The target is a DUF4145 domain-containing protein from an unclassified Streptomyces.

Target sequence: MHTLWGAIDQPDDVIEHSPTGAIVSAWNALQTFAEEILTLYPSVKPRRPMAPGRVPPGELVRMLQQAGLKQDAVALMNALRDLRNTTVHGTAVVTPQAARDFVRGCKTVALLLEELTWPQPNPSGGASH

Starting minibinder sequence: SIVEEDLRDLRSALQLYRATAAIASNIDKEYAKSLKKLADSFLKKIERLIKKLEKAGVDTKEYIKKVKEIKEKFLDQ

The predicted pose of the binder on its target:
């Protein structure tokens, strides 16, 4: 099993000179990791057929919740998505410290996503995906 | 075990609380309001889990200290 949360981290010079760029890059890395996790859950499908390309972020979070991502992690992931969107549209002021906190938030979600790869404790048998 | 599940949930809720509080402390006030509400929801879950673990005989001092540190660093400014 591999993790991509190392790709979520951003170099200090990127954070300092492009806090918005760091936020976009951290979110994209989180989404890539989440998409890899979803390959372990082939029964979880998008609500409608998707054209080739990246799953829309809202549908991604819904699919992760369906795969078993806890509601608390879903709530933070949705908040990070919304903040990234306001940052990209230039409606939020972004400092290097805000970008660092965003990156930390993405890493927190990634840790909880990684739990979806763990065997489930189950008194009647093993985990099923 | 049930205690192990509660400890895992507590550690996860603490990570979520810290991350959410930190972001809320460093963005514009209008965007921070919803994040502070989210942080409060994690804090309430943490408090429930601490009480549950105390009833099970678990020493929770380090977790109570961590909550205090997060509040002081990010929310009590």
């Amino acid at each position: 099993m591999h993790t991509l949360w190392g790709a979520i981290d951003q170099p200090d010079d990127v954070i300092e000179h492009s806090p918005t760029g760091a936020i976009v890059s951290a979110w994209n890395a989180l989404q890539t990791f989440a998409e890899e996790i979803l390959t372990l859950y082939p029964s979880v499908k998008p609500r409608r057929p998707m054209a080739p390309g990246r799953v829309p972020p809202g549908e991604l979070v819904r699919m992760l919740q369906q795969a078993g991502l806890k509601q608390d992690a879903v709530a933070l992931m949705n908040a990070l998505r919304d903040l990234r969107n306001t940052t990209v549209h230039g409606t939020a002021v972004v400092t290097p410290q805000a970008a660092r906190d965003f990156v930390r938030g993405c890493k927190t979600v990634a840790l909880l996503l990684e739990e979806l790869t763990w065997p489930q404790p189950n008194p009647s048998g093993g985990a099923s995906h | 075990s049930i205690v192990e599940e509660d400890l895992r949930d507590l550690r996860s809720a603490l990570q979520l609380y810290r991350a959410t509080a930190a972001i809320a402390s460093n963005i514009d006030k209008e965007y921070a309001k919803s994040l502070k509400k989210l942080a409060d929801s994690f804090l309430k879950k943490i408090e429930r889990l601490i009480k549950k673990l105390e009833k099970a005989g678990v020493d929770t001092k380090e977790y109570i200290k961590k909550v205090k540190e997060i509040k002081e660093k990010f929310l009590d400014q």

All structures and outcomes below are computed predictions, and none has been tested by experiment.

## Mutant K45M

Once K to M at position 45 is introduced, the binder is predicted to bind far more weakly than the starting design, which remains the template for further changes. Methionine still touches target D72 but cannot form the lysine's salt bridge, suggesting that the charge matters. Binder A19 and N26 also lose contact with target T108 and Q97, respectively.

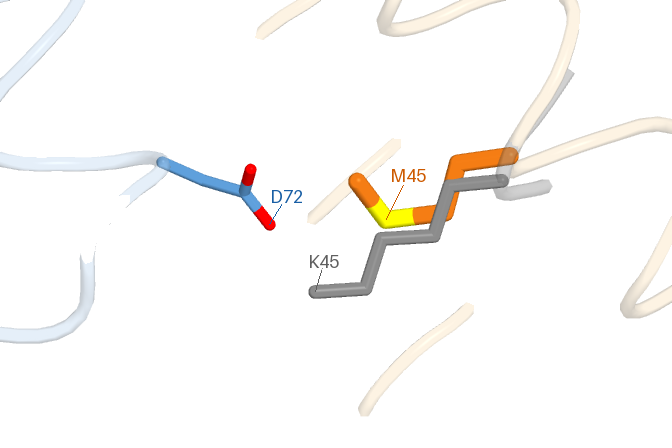
K to M at binder position 45, with the old side chain in gray, the new one in orange and target D72 in blue. Here and below, any dashes link polar atoms that lie close in one sampled model; the text follows the consensus of the predictions, so the two can differ.

## Mutant A19T

The mutant with A to T at position 19 looks like a much worse binder than the template in the prediction. Alanine rests against target T108, whereas threonine meets target G105, and binder I23 loses target F102. The branched side chain probably needs more room than this spot on the binder's first helix allows.

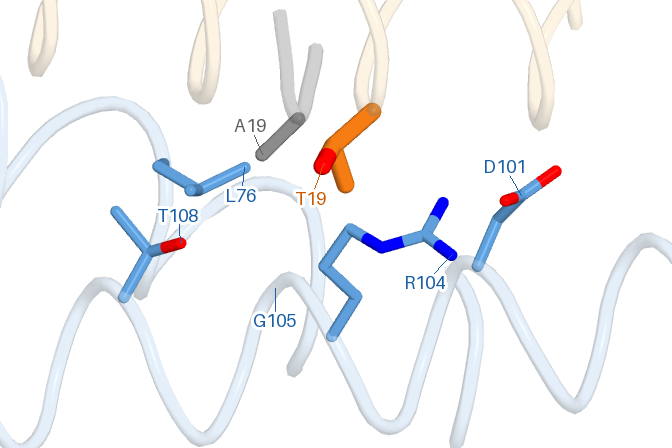
A to T at binder position 19, with target residues including G105 and T108.

## Mutant D28T

For D to T at position 28, predicted binding is weakened relative to the template. The aspartate, in a binder loop, only grazes target V93, and threonine has no stable target contact. So marginal a contact does not readily explain the loss.

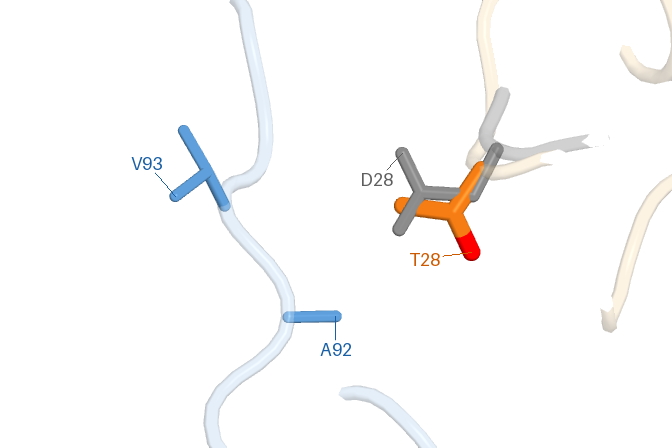
D to T at binder position 28, with target A92 and V93.

## Mutant Q15Y

With Q to Y at position 15, the binder is expected to bind the target far less readily. Glutamine, on the first helix, skims target T108 and L111, while tyrosine settles against L111. This closer contact leaves the large decline unexplained.

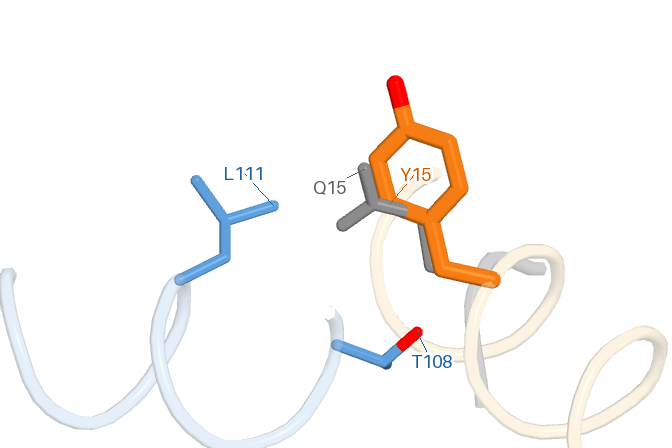
Q to Y at binder position 15, with target T108 and L111.

## Mutant L16M

Changing L to M at position 16 makes essentially no difference to predicted binding, and the template keeps leucine. From the first helix, both side chains reach target D72, L76 and L112, although this position and binder A19 lose target T108. A flexible hydrophobic residue of similar size appears to be an adequate substitute.

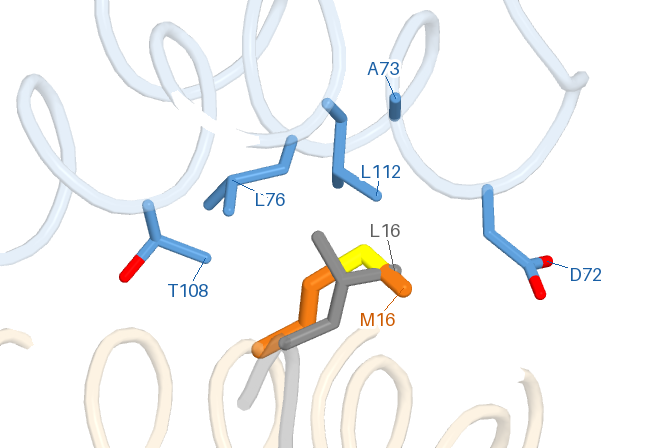
L to M at binder position 16, with target D72, A73, L76, T108 and L112.

## Mutant Y31L

Once Y to L at position 31 is introduced, predicted binding becomes tighter, and this mutant becomes the template. Tyrosine, on the binder's second helix, contacts target T86, T91 and A92 and hydrogen bonds to the T91 backbone. Leucine retains only T86, so the contacts alone do not account for the gain.

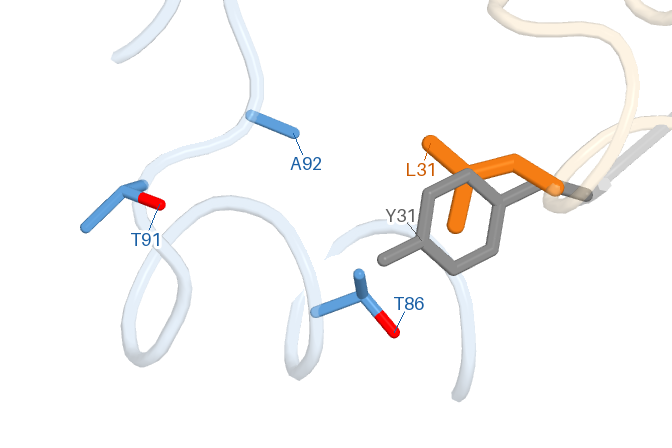
Y to L at binder position 31, with target T86, T91 and A92.

## Mutant F42A

The mutant with F to A at position 42 is modelled as a much worse binder than the new template. The ring, on the second helix, lies against target D72, whereas alanine makes no lasting contact. Binder L16 also loses target L112. New contacts from binder N26, I27 and L35 to target A98, L83 and A79, respectively, apparently fail to compensate.

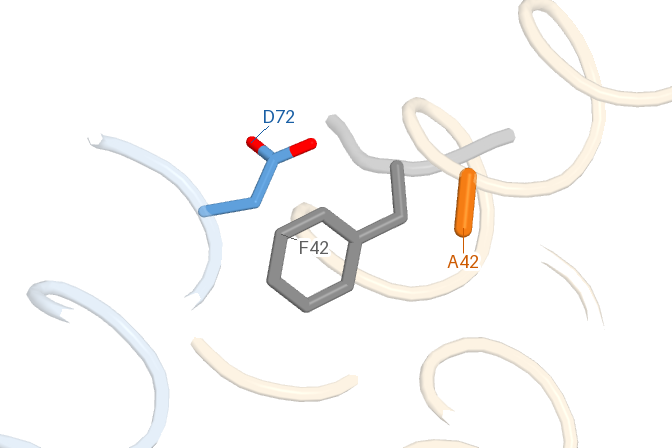
F to A at binder position 42, with target D72.

## Mutant N26S

For N to S at position 26, computed binding is improved relative to the template, and the change is carried forward alongside L31. At the end of the first helix, serine preserves the contact with target Q97 and the hydrogen bond to target D101. It also touches target A98, while binder I27 gains target L83. The shorter side chain may allow a closer fit without sacrificing the hydrogen bond.

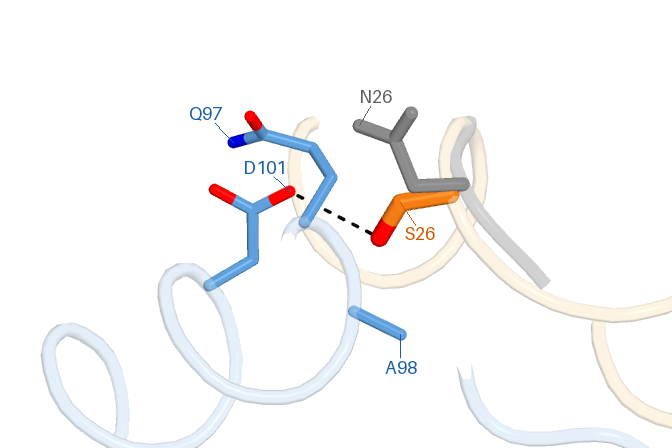
N to S at binder position 26, with target Q97, A98 and D101.

## Mutant L31S

With L to S at position 31, the binder is predicted to bind about as before, and leucine stays. In the current template, leucine leans on target L83 and T86, while serine merely brushes L83. Those leucine contacts therefore seem to contribute little.

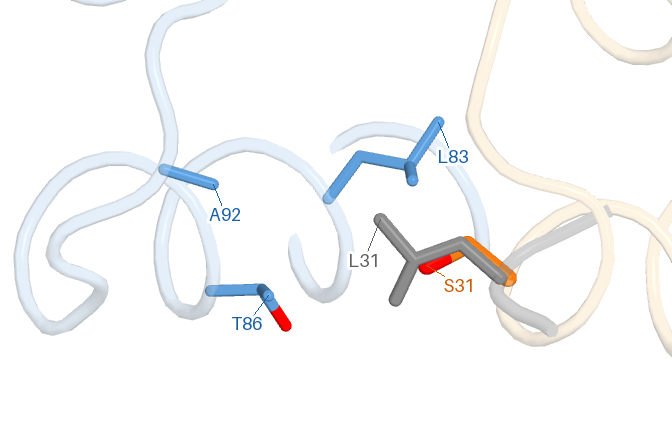
L to S at binder position 31, with target L83, T86 and A92.

## Mutant A22T

Changing A to T at position 22 leaves modelled binding about the same and is not carried forward. Both residues sit against target D101. This site on the first helix seems to have room for a small branched side chain, unlike binder position 19.

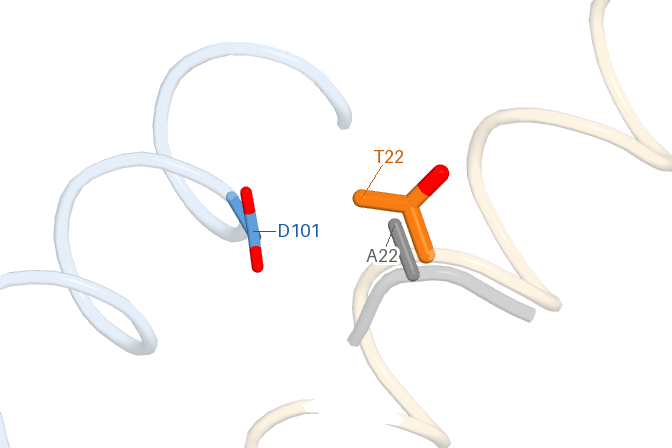
A to T at binder position 22, with target D101.

## Mutant L31F

Once L to F at position 31 is introduced, predicted binding is neither tighter nor weaker, so the template stands. Phenylalanine trades target L83 and T86 for T91 and A92, which the original tyrosine also touches. Since leucine, serine and phenylalanine fare alike, the earlier gain may reflect removal of tyrosine's ring hydroxyl, although tyrosine is assessed only with binder N26.

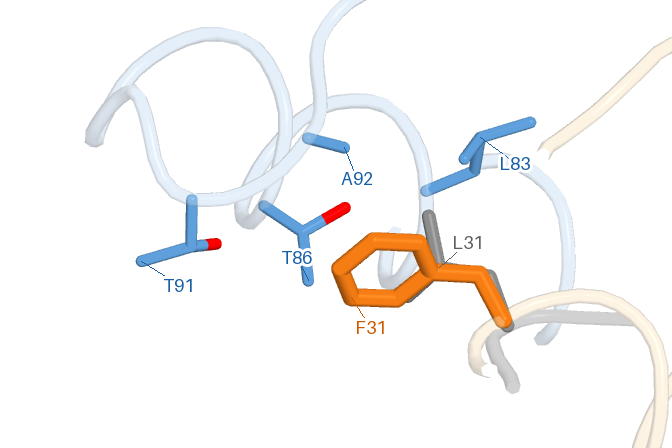
L to F at binder position 31, with target L83, T86, T91 and A92.

## Mutant L35Q

The mutant with L to Q at position 35 is predicted to be a worse binder than the template. Either residue, on the second helix, makes only glancing contact with target A79, but binder K45 no longer lies snugly against target D72. A polar side chain here may unsettle how the helix sits.

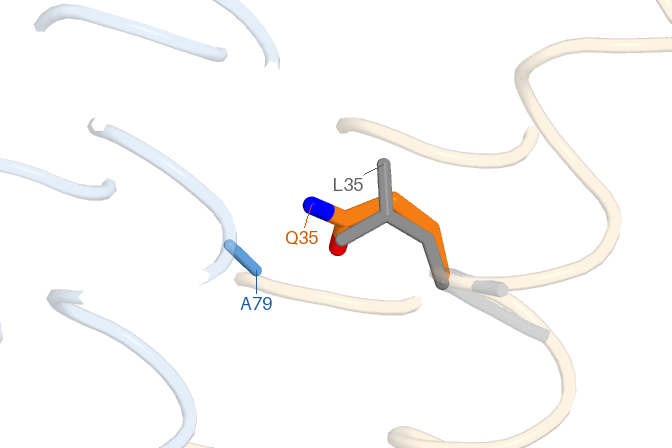
L to Q at binder position 35, with target A79.

## Mutant F42R

For F to R at position 42, predicted binding is greatly weakened relative to the template. Arginine could in principle pair with target D72, which the phenylalanine touches, yet the mutant cannot be placed reliably on the target. A complementary charge seems to be no replacement for the ring.

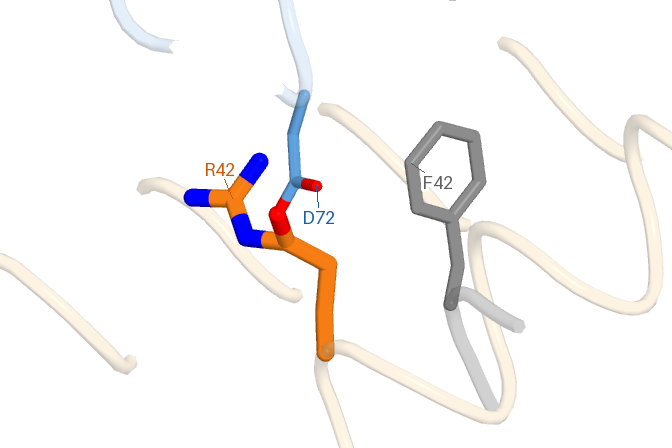
F to R at binder position 42, with target D72.

## Mutant L38Y

With L to Y at position 38, the binder is expected to bind far less readily. Leucine, on the second helix, meets target A75. Tyrosine keeps that contact and, like binder L35, now reaches target A79, but binder A19 and S26 lose target T108 and Q97, respectively. The bulkier ring may shift the binder at the first helix's expense.

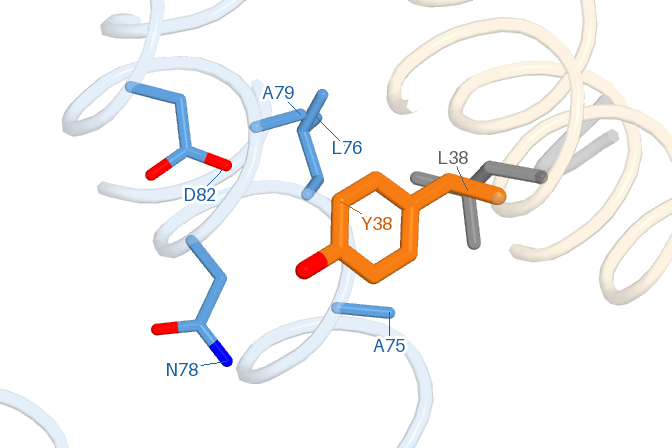
L to Y at binder position 38, with target residues including A75 and A79.

## Mutant I23N

Changing I to N at position 23 makes predicted binding much worse. Isoleucine, on the first helix, nestles against target D101 and F102, whereas the mutant has no dependable bound arrangement. A polar amide is probably a poor partner for the target's aromatic ring.

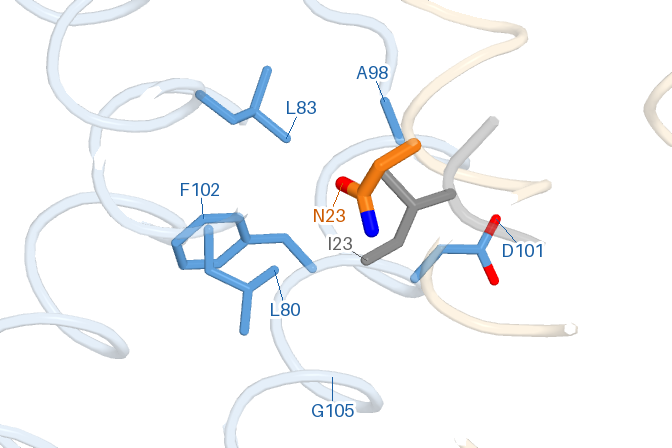
I to N at binder position 23, with target residues including L80, L83, D101 and F102.

## Mutant A22P

Once A to P at position 22 is introduced, computed binding becomes far weaker. Contact with target D101 persists, but binder S26 loses target Q97 and binder K45 loses its close fit with target D72. Binder I27 and L35 instead gain target A98 and L83, respectively. Because threonine is tolerated here, the likely cause is helix distortion by proline, which lacks a backbone amide hydrogen.

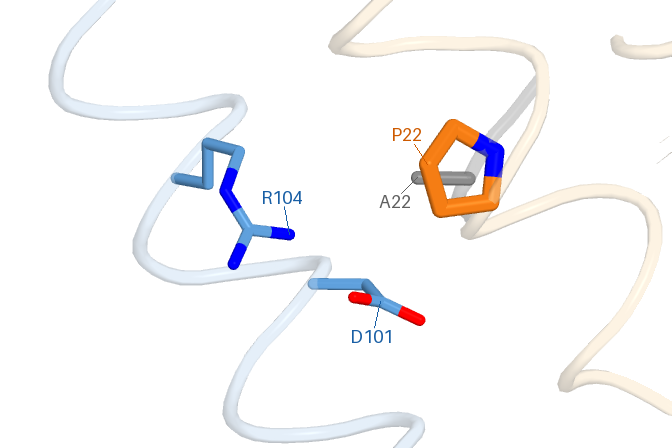
A to P at binder position 22, with target D101 and R104.

## Mutant F42N

The mutant with F to N at position 42 looks like a far worse binder than the template in the prediction. Unlike the ring, asparagine scarcely reaches target D72. Binder K45 also stops resting against D72, though binder L35 gains target A79. Together with the alanine and arginine mutants, this suggests a need for a large nonpolar side chain.

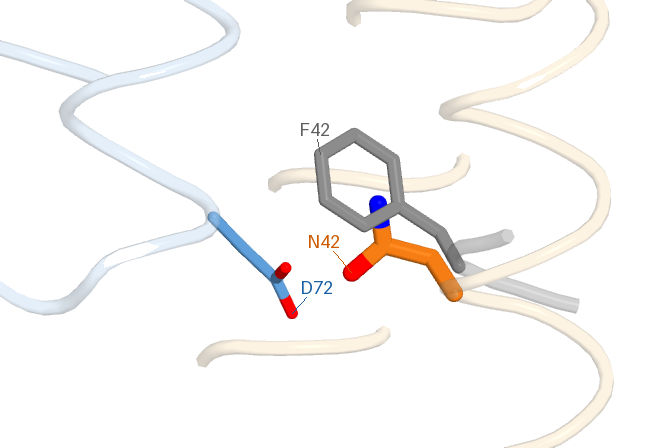
F to N at binder position 42, with target D72.

## Mutant L16E

For L to E at position 16, modelled binding is sharply weakened relative to the template. Leucine sits among target D72, A73, L76 and L112, while glutamate yields no trustworthy placement of the binder. Burying a negative charge beside leucines and an aspartate is probably costly.

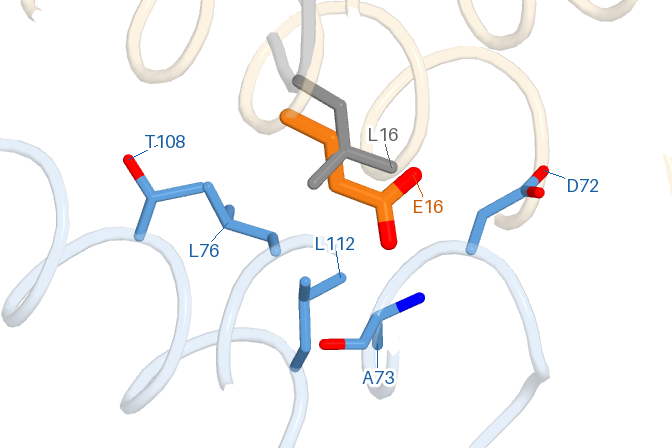
L to E at binder position 16, with target D72, A73, L76, T108 and L112.

## Mutant L16K

With L to K at position 16, the binder is predicted to bind far less readily, and its position on the target is again uncertain. Lysine could complement target D72, but it would also face target L76 and L112. As both charges fare badly and methionine is tolerated, this site appears to depend on hydrophobic contact.

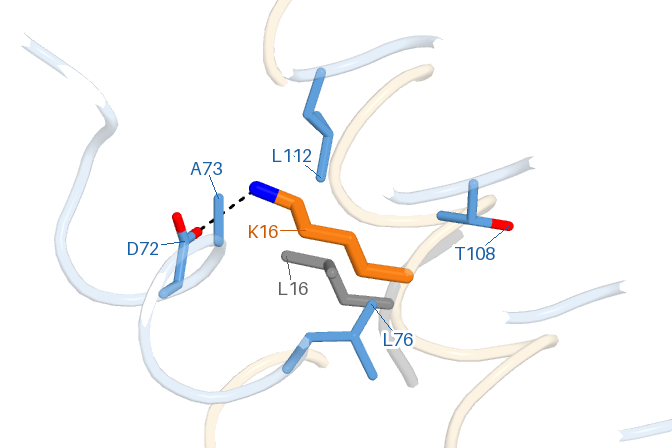
L to K at binder position 16, with target D72, A73, L76, T108 and L112.

## Final design and target preferences

The best design carries Y to L at position 31 and N to S at position 26. It is predicted to bind better than the starting design, and its interface is modelled with confidence.

Final sequence: SIVEEDLRDLRSALQLYRATAAIASSIDKELAKSLKKLADSFLKKIERLIKKLEKAGVDTKEYIKKVKEIKEKFLDQ

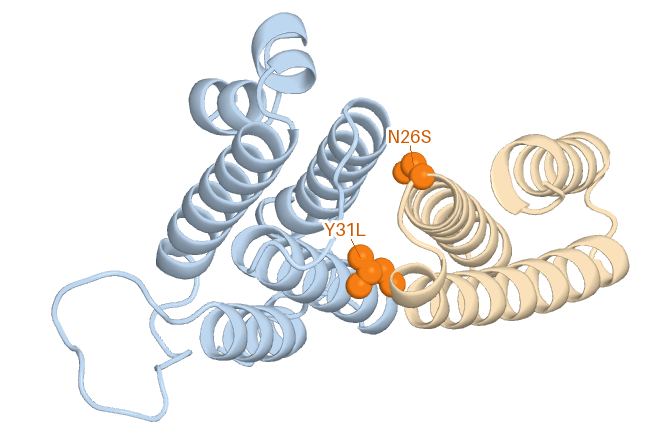
The whole final complex, with the target in pale blue, the binder in pale orange and the changed side chains, S26 and L31, as orange spheres.

The predictions favor a nonpolar face spanning two binder helices. Position 16 suits leucine or methionine against target L76 and L112, and position 23 suits isoleucine against target F102. On the second helix, leucine is favored at 38 against target A75, phenylalanine at 42 against target D72, and leucine over glutamine at 35.

The favored polar residues are lysine at 45, for its salt bridge to target D72, and serine at 26, for a compact hydrogen bond to target D101. Binder R8 and D9 form salt bridges with target E115 and K70, respectively, although R8 also lies near the like charge of K70, and neither position is tested. Binder position 31 accepts leucine, serine or phenylalanine, and 22 accepts alanine or threonine.

The predictions argue against charge at binder position 16, polar replacements at 23, 35 or 42, and loss of the ring at 42 or the charge at 45. They also disfavor proline at 22, threonine at 19 or 28, and tyrosine at 15, 31 or 38, even where it makes more contact with the target.